User: The target is a 2Fe-2S ferredoxin from Albugo, possibly one domain of it: MWHRSVHINFKNPDDTIAQVKAHTGMSILEVAHQNEIELEGACESSMACSTCHVILEDDVYESLEPACEDEEDMLDMAFGLTDTSRLGCQVIVNKEMEGTTVSHLLSEILV

The starting design is an antibody Fv: VH: EVQLVESGGGLVQPDGSLRLSCAVSGYQGAKIGVLNWIRQAPGKGLEWVASVLPFGIKNYNPSVKGRITISRDDSKNTFYLQMNSLRAEDTAVYYCARGGILDTGIVLAVWGQGTLVTVSS VL: DIQLTQSPSSLSASVGDRVTITCRASQSISKSIFKVLNWYQQKPGKAPKLLIYAADKLVSGVPSRFSGSGSGTDFTLTISSLQPEDFATYYCQQYYRKLLTFGQGTKVEIK

The predicted pose of the binder on its target:
Amino acid sequence: MWHRSVHINFKNPDDTIAQVKAHTGMSILEVAHQNEIELEGACESSMACSTCHVILEDDVYESLEPACEDEEDMLDMAFGLTDTSRLGCQVIVNKEMEGTTVSHLLSEILV
Amino acid sequence: EVQLVESGGGLVQPDGSLRLSCAVSGYQGAKIGVLNWIRQAPGKGLEWVASVLPFGIKNYNPSVKGRITISRDDSKNTFYLQMNSLRAEDTAVYYCARGGILDTGIVLAVWGQGTLVTVSS
Amino acid sequence: DIQLTQSPSSLSASVGDRVTITCRASQSISKSIFKVLNWYQQKPGKAPKLLIYAADKLVSGVPSRFSGSGSGTDFTLTISSLQPEDFATYYCQQYYRKLLTFGQGTKVEIK
Repeated sequence: MWHRSVHINFKNPDDTIAQVKAHTGMSILEVAHQNEIELEGACESSMACSTCHVILEDDVYESLEPACEDEEDMLDMAFGLTDTSRLGCQVIVNKEMEGTTVSHLLSEILV
Repeated sequence: EVQLVESGGGLVQPDGSLRLSCAVSGYQGAKIGVLNWIRQAPGKGLEWVASVLPFGIKNYNPSVKGRITISRDDSKNTFYLQMNSLRAEDTAVYYCARGGILDTGIVLAVWGQGTLVTVSS
Repeated sequence: DIQLTQSPSSLSASVGDRVTITCRASQSISKSIFKVLNWYQQKPGKAPKLLIYAADKLVSGVPSRFSGSGSGTDFTLTISSLQPEDFATYYCQQYYRKLLTFGQGTKVEIK
């Protein structure tokens, strides 16, 4: 009863979707890591990079506490920054996120 | 090997319009991720114009905002740059360039040959 | 917004010389663990070509005489032993807050 799960849809840059079971209290980055979603987390949740940048739906974004100044500064480096962008390491799964879609922009270098 | 080929350049009068195309080839069934338009006026440096990203995200250089529209047609592997209200300072070679994500940045790894746009009365 | 200033604007050197080009950013994105600066080579009448990414990583097929270094606001491109085919203009580039920015370029001429 205390450890609820929700279903979250990870949307990849190619528009494919992977639905995963996510436990409340985990970060979006942790959920992605456990489910083999290719969401990068190079700074290991230290807010020293923007590789865990995710794009949230409006209602989920508005339900979260606003990003702190350190997160906003790091988001300024994020590729594809949007009005509903957050760092996935700072977004904690809650029950309001049932069925939500979380989009990410990880791609490989073509060199 | 991914290749980019620009087309649609030419001579146009001031206040005219022109649509540039960037055709992408060499991907086996993969969607095209990010495309950028970069321009270079004769004898000048490189200037970023616009980018189109997944999920309908578009970014523009403030210097061209309101006159230039970037778009994509994934079914044709083609990207477009619609330029309106053209001015003499828009005279340049226009390149399309495909960016990969390198950690937290945009890297312009693949470039087309360029197409010349000349705006003269 | 980031402004990138390259030094020198042009230079002439002999074959075999060590050449150093600098790129200075108007502000640092130093909170990141990544060095997000790229270098391009452009020969007359040709499209630019990526040489170095992430400040110091050499693109496959680029000669090892090219190297990059730097962090914060100050970055360098070094050609350890200049060759005739290195006659070109070199550009640095960053991405920050939805904008791609290029340096003004450095023209390298061979004596």

How does it sit?

Expert: The structures and all effects on binding here are a model's predictions, not measurements. Numbering runs sequentially along each chain.

The target's Phe79 lies among heavy Val34, Leu53, Ile101 and Ile106 and light Tyr95. Heavy CDR-H2 covers target Lys11 to Pro13 and Ser103 to Leu105, while CDR-H3 follows the target's C-terminal tail. The light chain meets the helix holding target Asp76 and Met77, with light Arg97 forming a salt bridge to Asp76.

User: What about heavy phenylalanine 55 to tyrosine with light tyrosine 95 to glutamine?

Expert: This mutant is expected to be a stronger binder and becomes the parent sequence. Heavy Tyr55 keeps the old ring's packing and adds hydrogen bonds to the backbone of target Lys11, Asn12 and His104, plausibly through its hydroxyl. Light Gln95 bonds to the backbone of target Met77 instead of Ala78 and still touches Phe79. Either mutation could account for the gain.

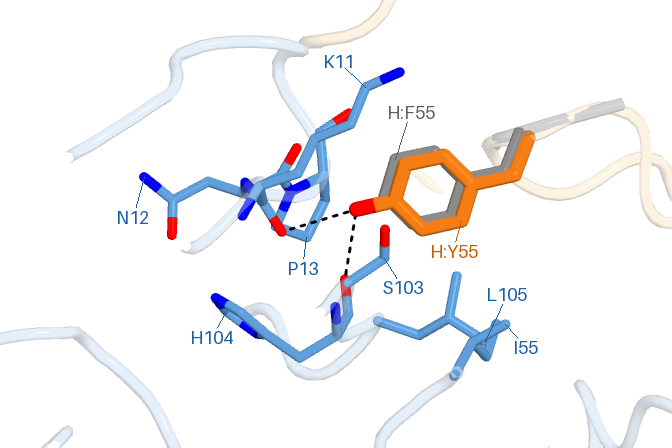
Heavy phenylalanine 55 to tyrosine near target Lys11, Asn12 and His104, with the old side chain gray, the new one orange and target residues blue. In every panel, a dashed line is a polar contact in that particular model; the discussion ignores those that don't recur across predictions.

User: And heavy asparagine 59 to histidine with heavy alanine 109 to valine?

Expert: By the model, it is far less likely to bind. In CDR-H2, heavy His59 trades the asparagine's hydrogen bond to the target's Phe79 backbone for one to Gly80. Heavy Val109 packs against target Val111, which alanine only grazed, and light Lys98 loses target Leu81. These shifts hardly explain so large a drop.

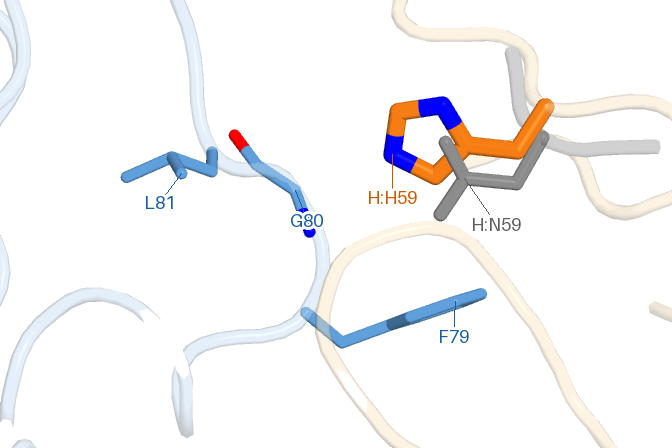
Heavy asparagine 59 to histidine beside target Phe79, Gly80 and Leu81.

User: What does light lysine 98 to asparagine do?

Expert: It gives what is expected to be a stronger binder, and is carried forward. The lysine in CDR-L3 merely rested against target Leu81. Asparagine touches both Gly80 and Leu81 and hydrogen-bonds to their backbone, so a short amide seems to suit this loop's exposed peptide groups.

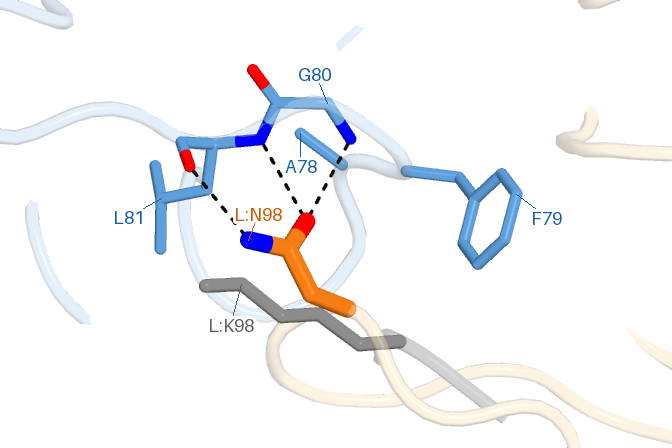
Light lysine 98 to asparagine beside target Gly80 and Leu81.

User: How about light phenylalanine 34 to tyrosine with light tyrosine 53 to lysine?

Expert: Predicted binding is about the same, so the parent sequence stays. Light Tyr34 keeps the contact with target Cys49 and adds Thr51, but its hydroxyl finds no hydrogen bond. Light position 53, in the framework, has no steady target contact with either residue.

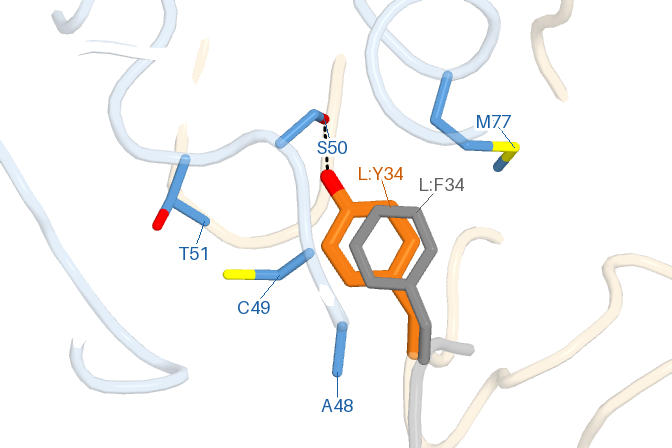
Light phenylalanine 34 to tyrosine near target Cys49 and Thr51.

User: Suppose we change heavy lysine 31 to glutamate, heavy leucine 53 to histidine and light lysine 31 to tyrosine?

Expert: That mutant is much less likely to bind, and the model cannot place it reliably. In the parent sequence, heavy Lys31 touches target Asp14, heavy Leu53 packs against Phe79, and light Lys31 brushes Met74. An acid facing Asp14 or a polar ring beside Phe79 could hurt, but the causes cannot be separated.

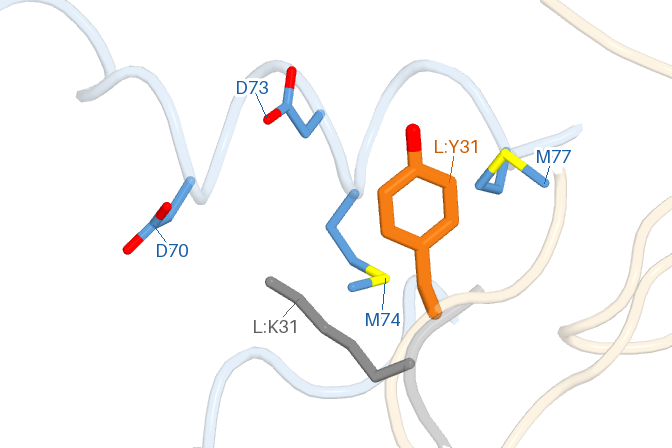
Light lysine 31 to tyrosine near target Asp70, Asp73 and Met74.

User: What about heavy leucine 53 to tyrosine with light asparagine 98 to methionine?

Expert: A far weaker binder is expected, again with no dependable pose. Methionine lacks the amide for bonding to the backbone of target Gly80 and Leu81, and tyrosine may crowd Phe79 where leucine fitted. Either could be responsible.

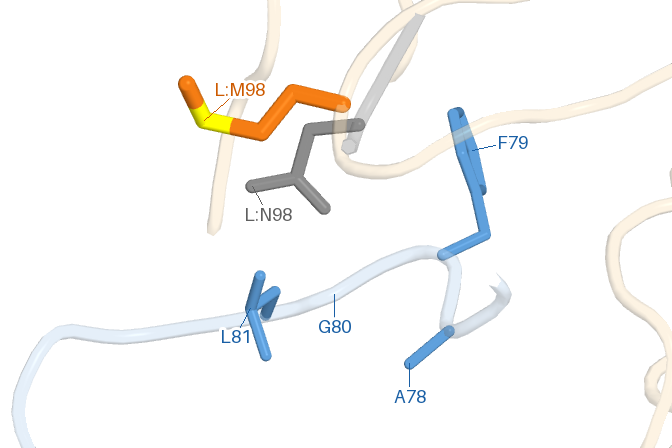
Light asparagine 98 to methionine, laid onto the earlier pose, near target Gly80 and Leu81.

User: And heavy glycine 100 to threonine with heavy leucine 102 to phenylalanine?

Expert: The model sees essentially no change, and neither is kept. Both CDR-H3 positions only skim the target's tail around Ser107, before and after, so the added bulk apparently buys little. Heavy Ile101 also loses a backbone hydrogen bond to target Ser107.

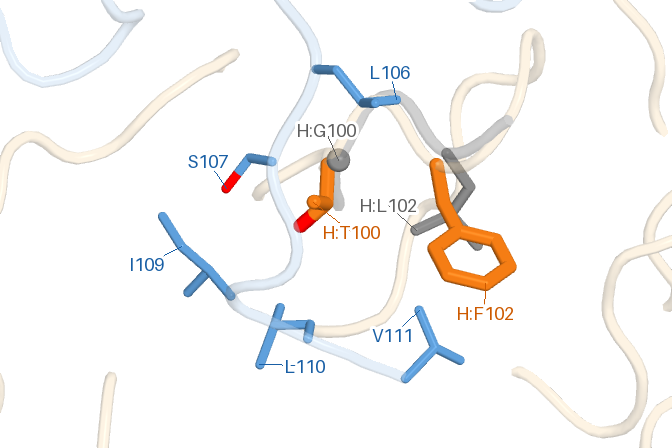
Heavy glycine 100 to threonine and leucine 102 to phenylalanine along target Leu106, Ser107 and Ile109.

User: What happens with heavy valine 34 to isoleucine, isoleucine 101 to leucine and threonine 104 to methionine?

Expert: The mutant is more likely to bind, by the model, and becomes the parent sequence. Heavy Ile34 packs against target Phe79 and Leu106, where valine scarcely reached Phe79. Heavy Leu101 moves from target Phe79 and Leu105 to Leu106 and Glu108, its backbone pairing with Ile109 instead of Ser107. Heavy Met104 reaches target Cys49 and Thr51, where threonine had no steady contact. Fuller hydrophobic packing is a plausible reason, though no single mutation can take the credit.

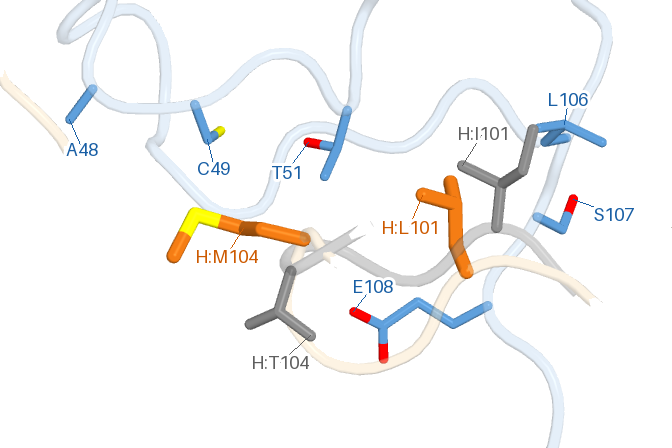
Heavy isoleucine 101 to leucine and threonine 104 to methionine near target Cys49, Thr51, Leu106 and Glu108, with the old binder laid onto the new pose.

User: What about heavy asparagine 59 to histidine alone?

Expert: It is expected to be a weaker binder. Both residues touch target Phe79, but heavy Leu101 loses target Leu106 and its backbone bond to Ile109. The ring may fit less well beside Phe79, although the local contacts do not show why.

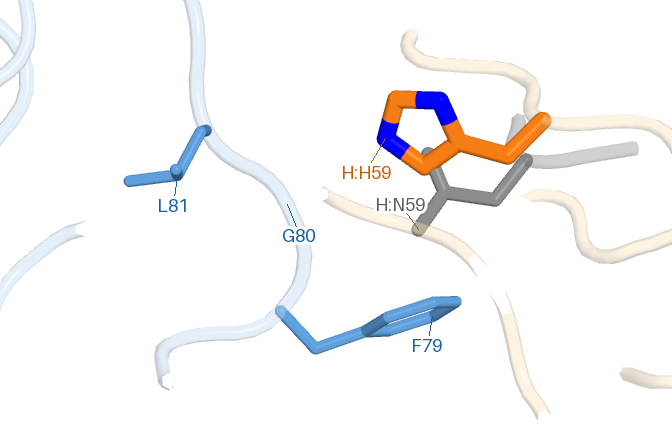
Heavy asparagine 59 to histidine near target Phe79 and Gly80.

User: And light isoleucine 33 to phenylalanine?

Expert: Expected binding holds steady, and the parent sequence stands. In CDR-L1, isoleucine grazed target Ala48, whereas phenylalanine lies against Met77. That contact brings no evident benefit.

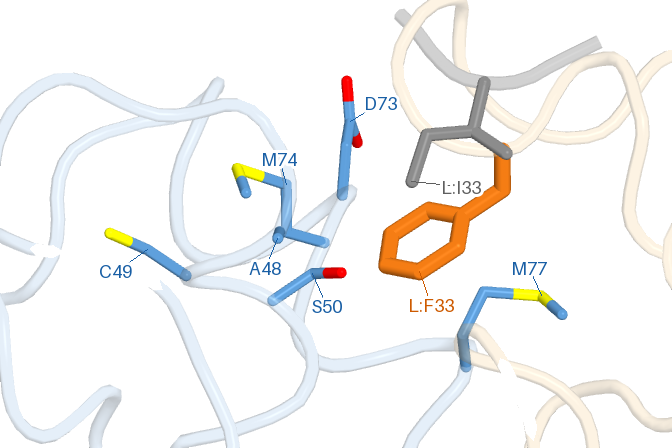
Light isoleucine 33 to phenylalanine near target Ala48 and Met77.

User: How does heavy isoleucine 32 to alanine fare?

Expert: It is about as likely to bind as the parent sequence, by the model, and is not adopted. The alanine in CDR-H1 settles against target Pro13 and Asp14, where isoleucine had no steady contact. Meanwhile CDR-H3 loses contacts with target Ile109, so gains and losses may cancel.

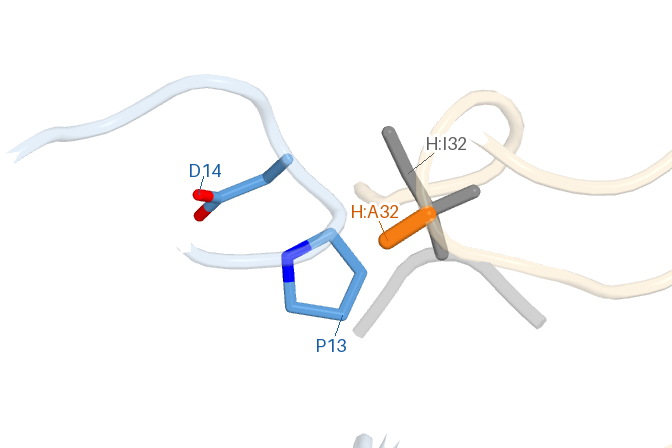
Heavy isoleucine 32 to alanine near target Pro13 and Asp14, with the old binder laid onto the new pose.

User: What about heavy leucine 53 to methionine, isoleucine 57 to glutamate and methionine 104 to phenylalanine?

Expert: The model makes this mutant far less likely to bind and finds no trustworthy pose. The replaced residues packed against target Phe79, Leu105, and Cys49 with Thr51, respectively. A charge beside Leu105 may be costly. Every mutant so far that replaces heavy Leu53 has lost its pose, which casts suspicion there, but each carried other mutations.

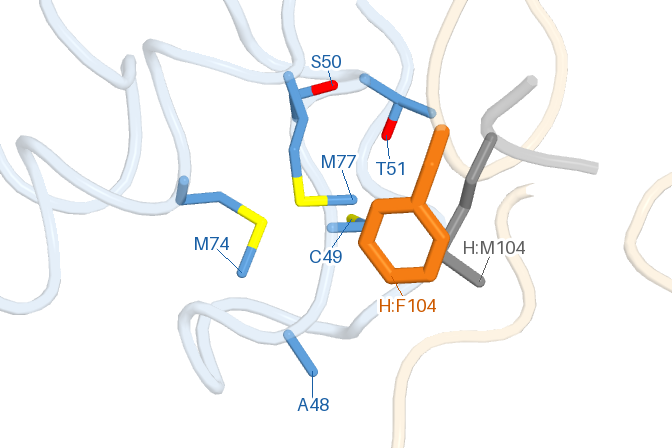
Heavy methionine 104 to phenylalanine near target Cys49 and Thr51.

User: And light serine 32 to tyrosine?

Expert: No real change in binding is predicted, so serine stays. It had no steady contact, while tyrosine hydrogen-bonds to target Asp70 and packs against Asp70 and Met74. Contacts at this edge may be too exposed to add much.

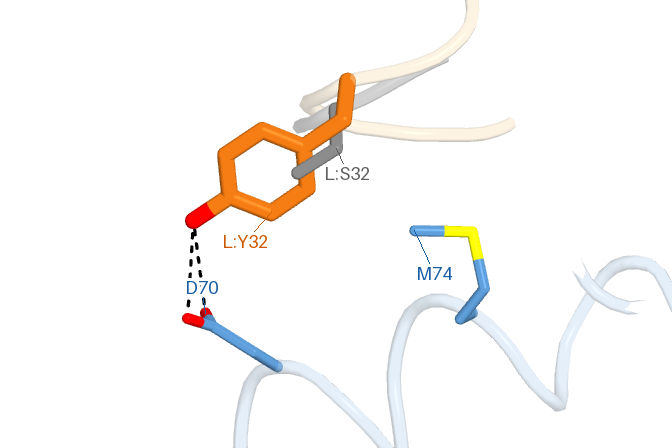
Light serine 32 to tyrosine beside target Asp70 and Met74.

User: What if heavy isoleucine 32 to alanine is combined with light isoleucine 33 to phenylalanine?

Expert: Together they are expected to bind about as well as the parent sequence, which remains. Heavy Ala32 again meets target Pro13 and Asp14, while light Phe33 now lies on Met74, suggesting it has no fixed niche. Heavy Leu101 loses target Leu106 and its bond to Ile109, so that loss need not weaken predicted binding.

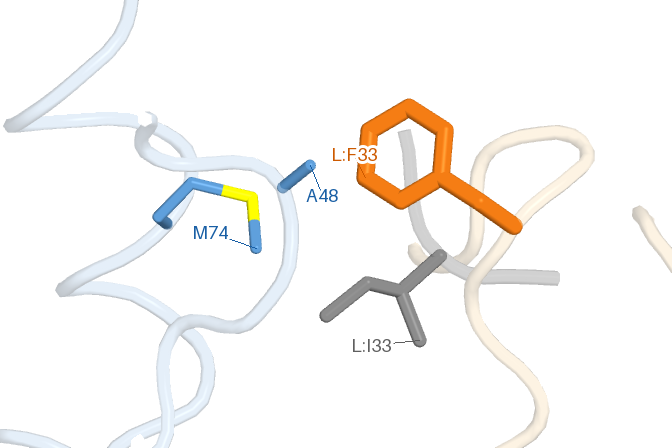
Light isoleucine 33 to phenylalanine near target Ala48 and Met74, with the old binder laid onto the new pose.

User: How about heavy asparagine 59 to histidine with light serine 32 to tyrosine?

Expert: This pair is less likely to bind, by the model. Heavy His59 still touches target Phe79, and light Tyr32 packs against Ala48 and Met74 without bonding to Asp70. Since tyrosine alone was neutral and histidine alone unfavorable, histidine is the likelier cause.

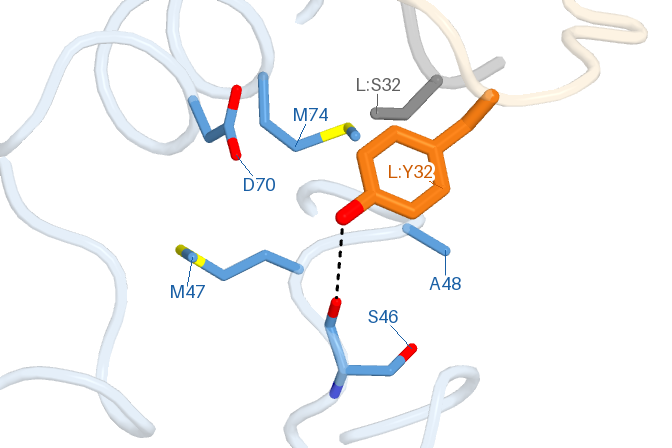
Light serine 32 to tyrosine near target Ala48, Asp70 and Met74.

User: What does heavy isoleucine 34 to leucine do?

Expert: It leaves predicted binding roughly level and is not kept. Leucine holds target Phe79 but loses Leu106, and heavy Tyr55 gives up some packing. Either aliphatic shape seems adequate beside Phe79.

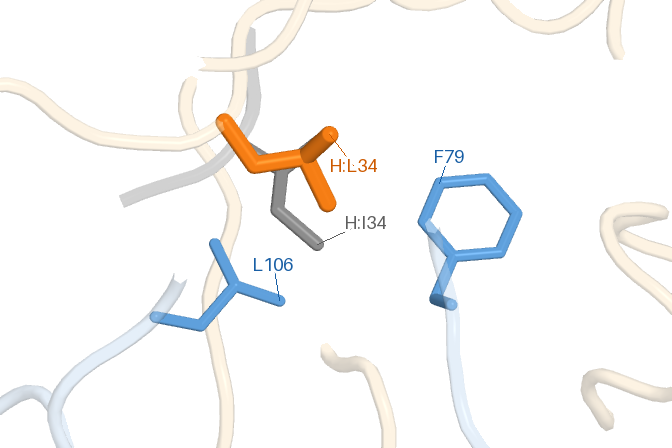
Heavy isoleucine 34 to leucine beside target Phe79 and Leu106.

User: And heavy glycine 100 to arginine?

Expert: A weaker binder is expected. Glycine only brushed target Ile109. Arginine hydrogen-bonds to the backbone of target Glu108, but heavy Leu101 loses its bond to Ile109 and heavy Leu102 shifts from Val111 to Ile109. Threonine was tolerated here in an earlier pair, so arginine's length or charge may be the problem.

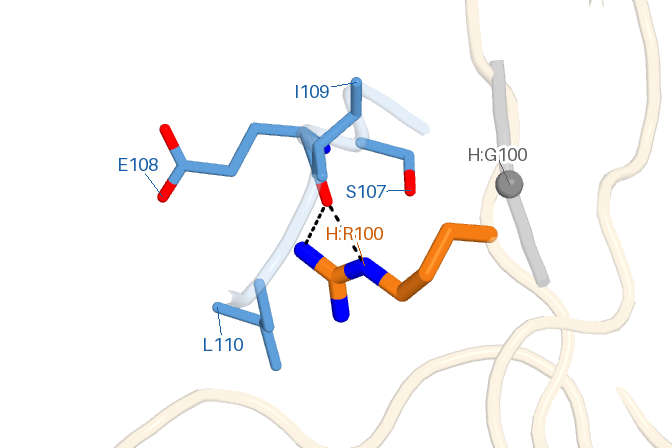
Heavy glycine 100 to arginine near target Glu108 and Ile109.

User: Which design comes out best?

Expert: The best is the current parent sequence: VH: EVQLVESGGGLVQPDGSLRLSCAVSGYQGAKIGILNWIRQAPGKGLEWVASVLPYGIKNYNPSVKGRITISRDDSKNTFYLQMNSLRAEDTAVYYCARGGLLDMGIVLAVWGQGTLVTVSS VL: DIQLTQSPSSLSASVGDRVTITCRASQSISKSIFKVLNWYQQKPGKAPKLLIYAADKLVSGVPSRFSGSGSGTDFTLTISSLQPEDFATYYCQQQYRNLLTFGQGTKVEIK

It carries heavy Ile34, Tyr55, Leu101 and Met104 with light Gln95 and Asn98. It is expected to be a far stronger binder than the start, and its interface is confidently modelled.

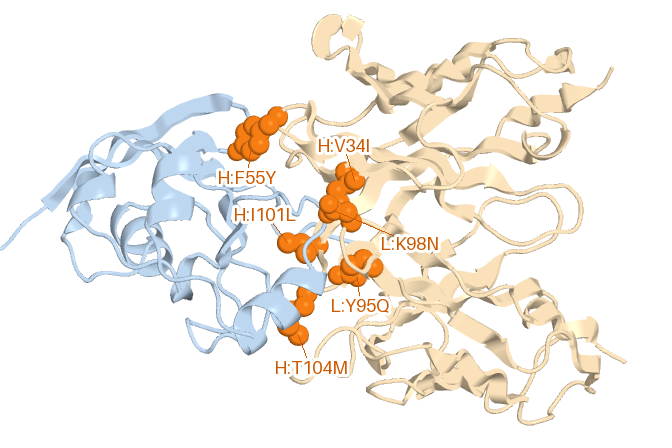
The final complex, with the target pale blue, the binder pale orange and side chains that differ from the start as orange spheres.

User: So what does this target want from a binder?

Expert: The predictions favor a mostly hydrophobic pocket around target Phe79, lined by heavy Trp48, Leu53 and Ile106, light Leu100, and isoleucine or leucine at heavy 34. Around it, they favor side chains that hydrogen-bond to the target's backbone: heavy Tyr55 at Lys11, Asn12 and His104, light Gln95 at Met77, and light Asn98 at Gly80 and Leu81. Of these, only Asn98 was introduced alone.

The best design also keeps light Arg97 paired with target Asp76, aliphatic heavy Leu101 and Leu102 along the tail, and flexible heavy Met104 against target Cys49 and Thr51.

The predictions argue against histidine at heavy 59 and arginine at heavy 100 and, less certainly, against replacing heavy Leu53 or putting a charge at heavy 57. Larger aromatic side chains at light 32 to 34 add contacts without improving expected binding.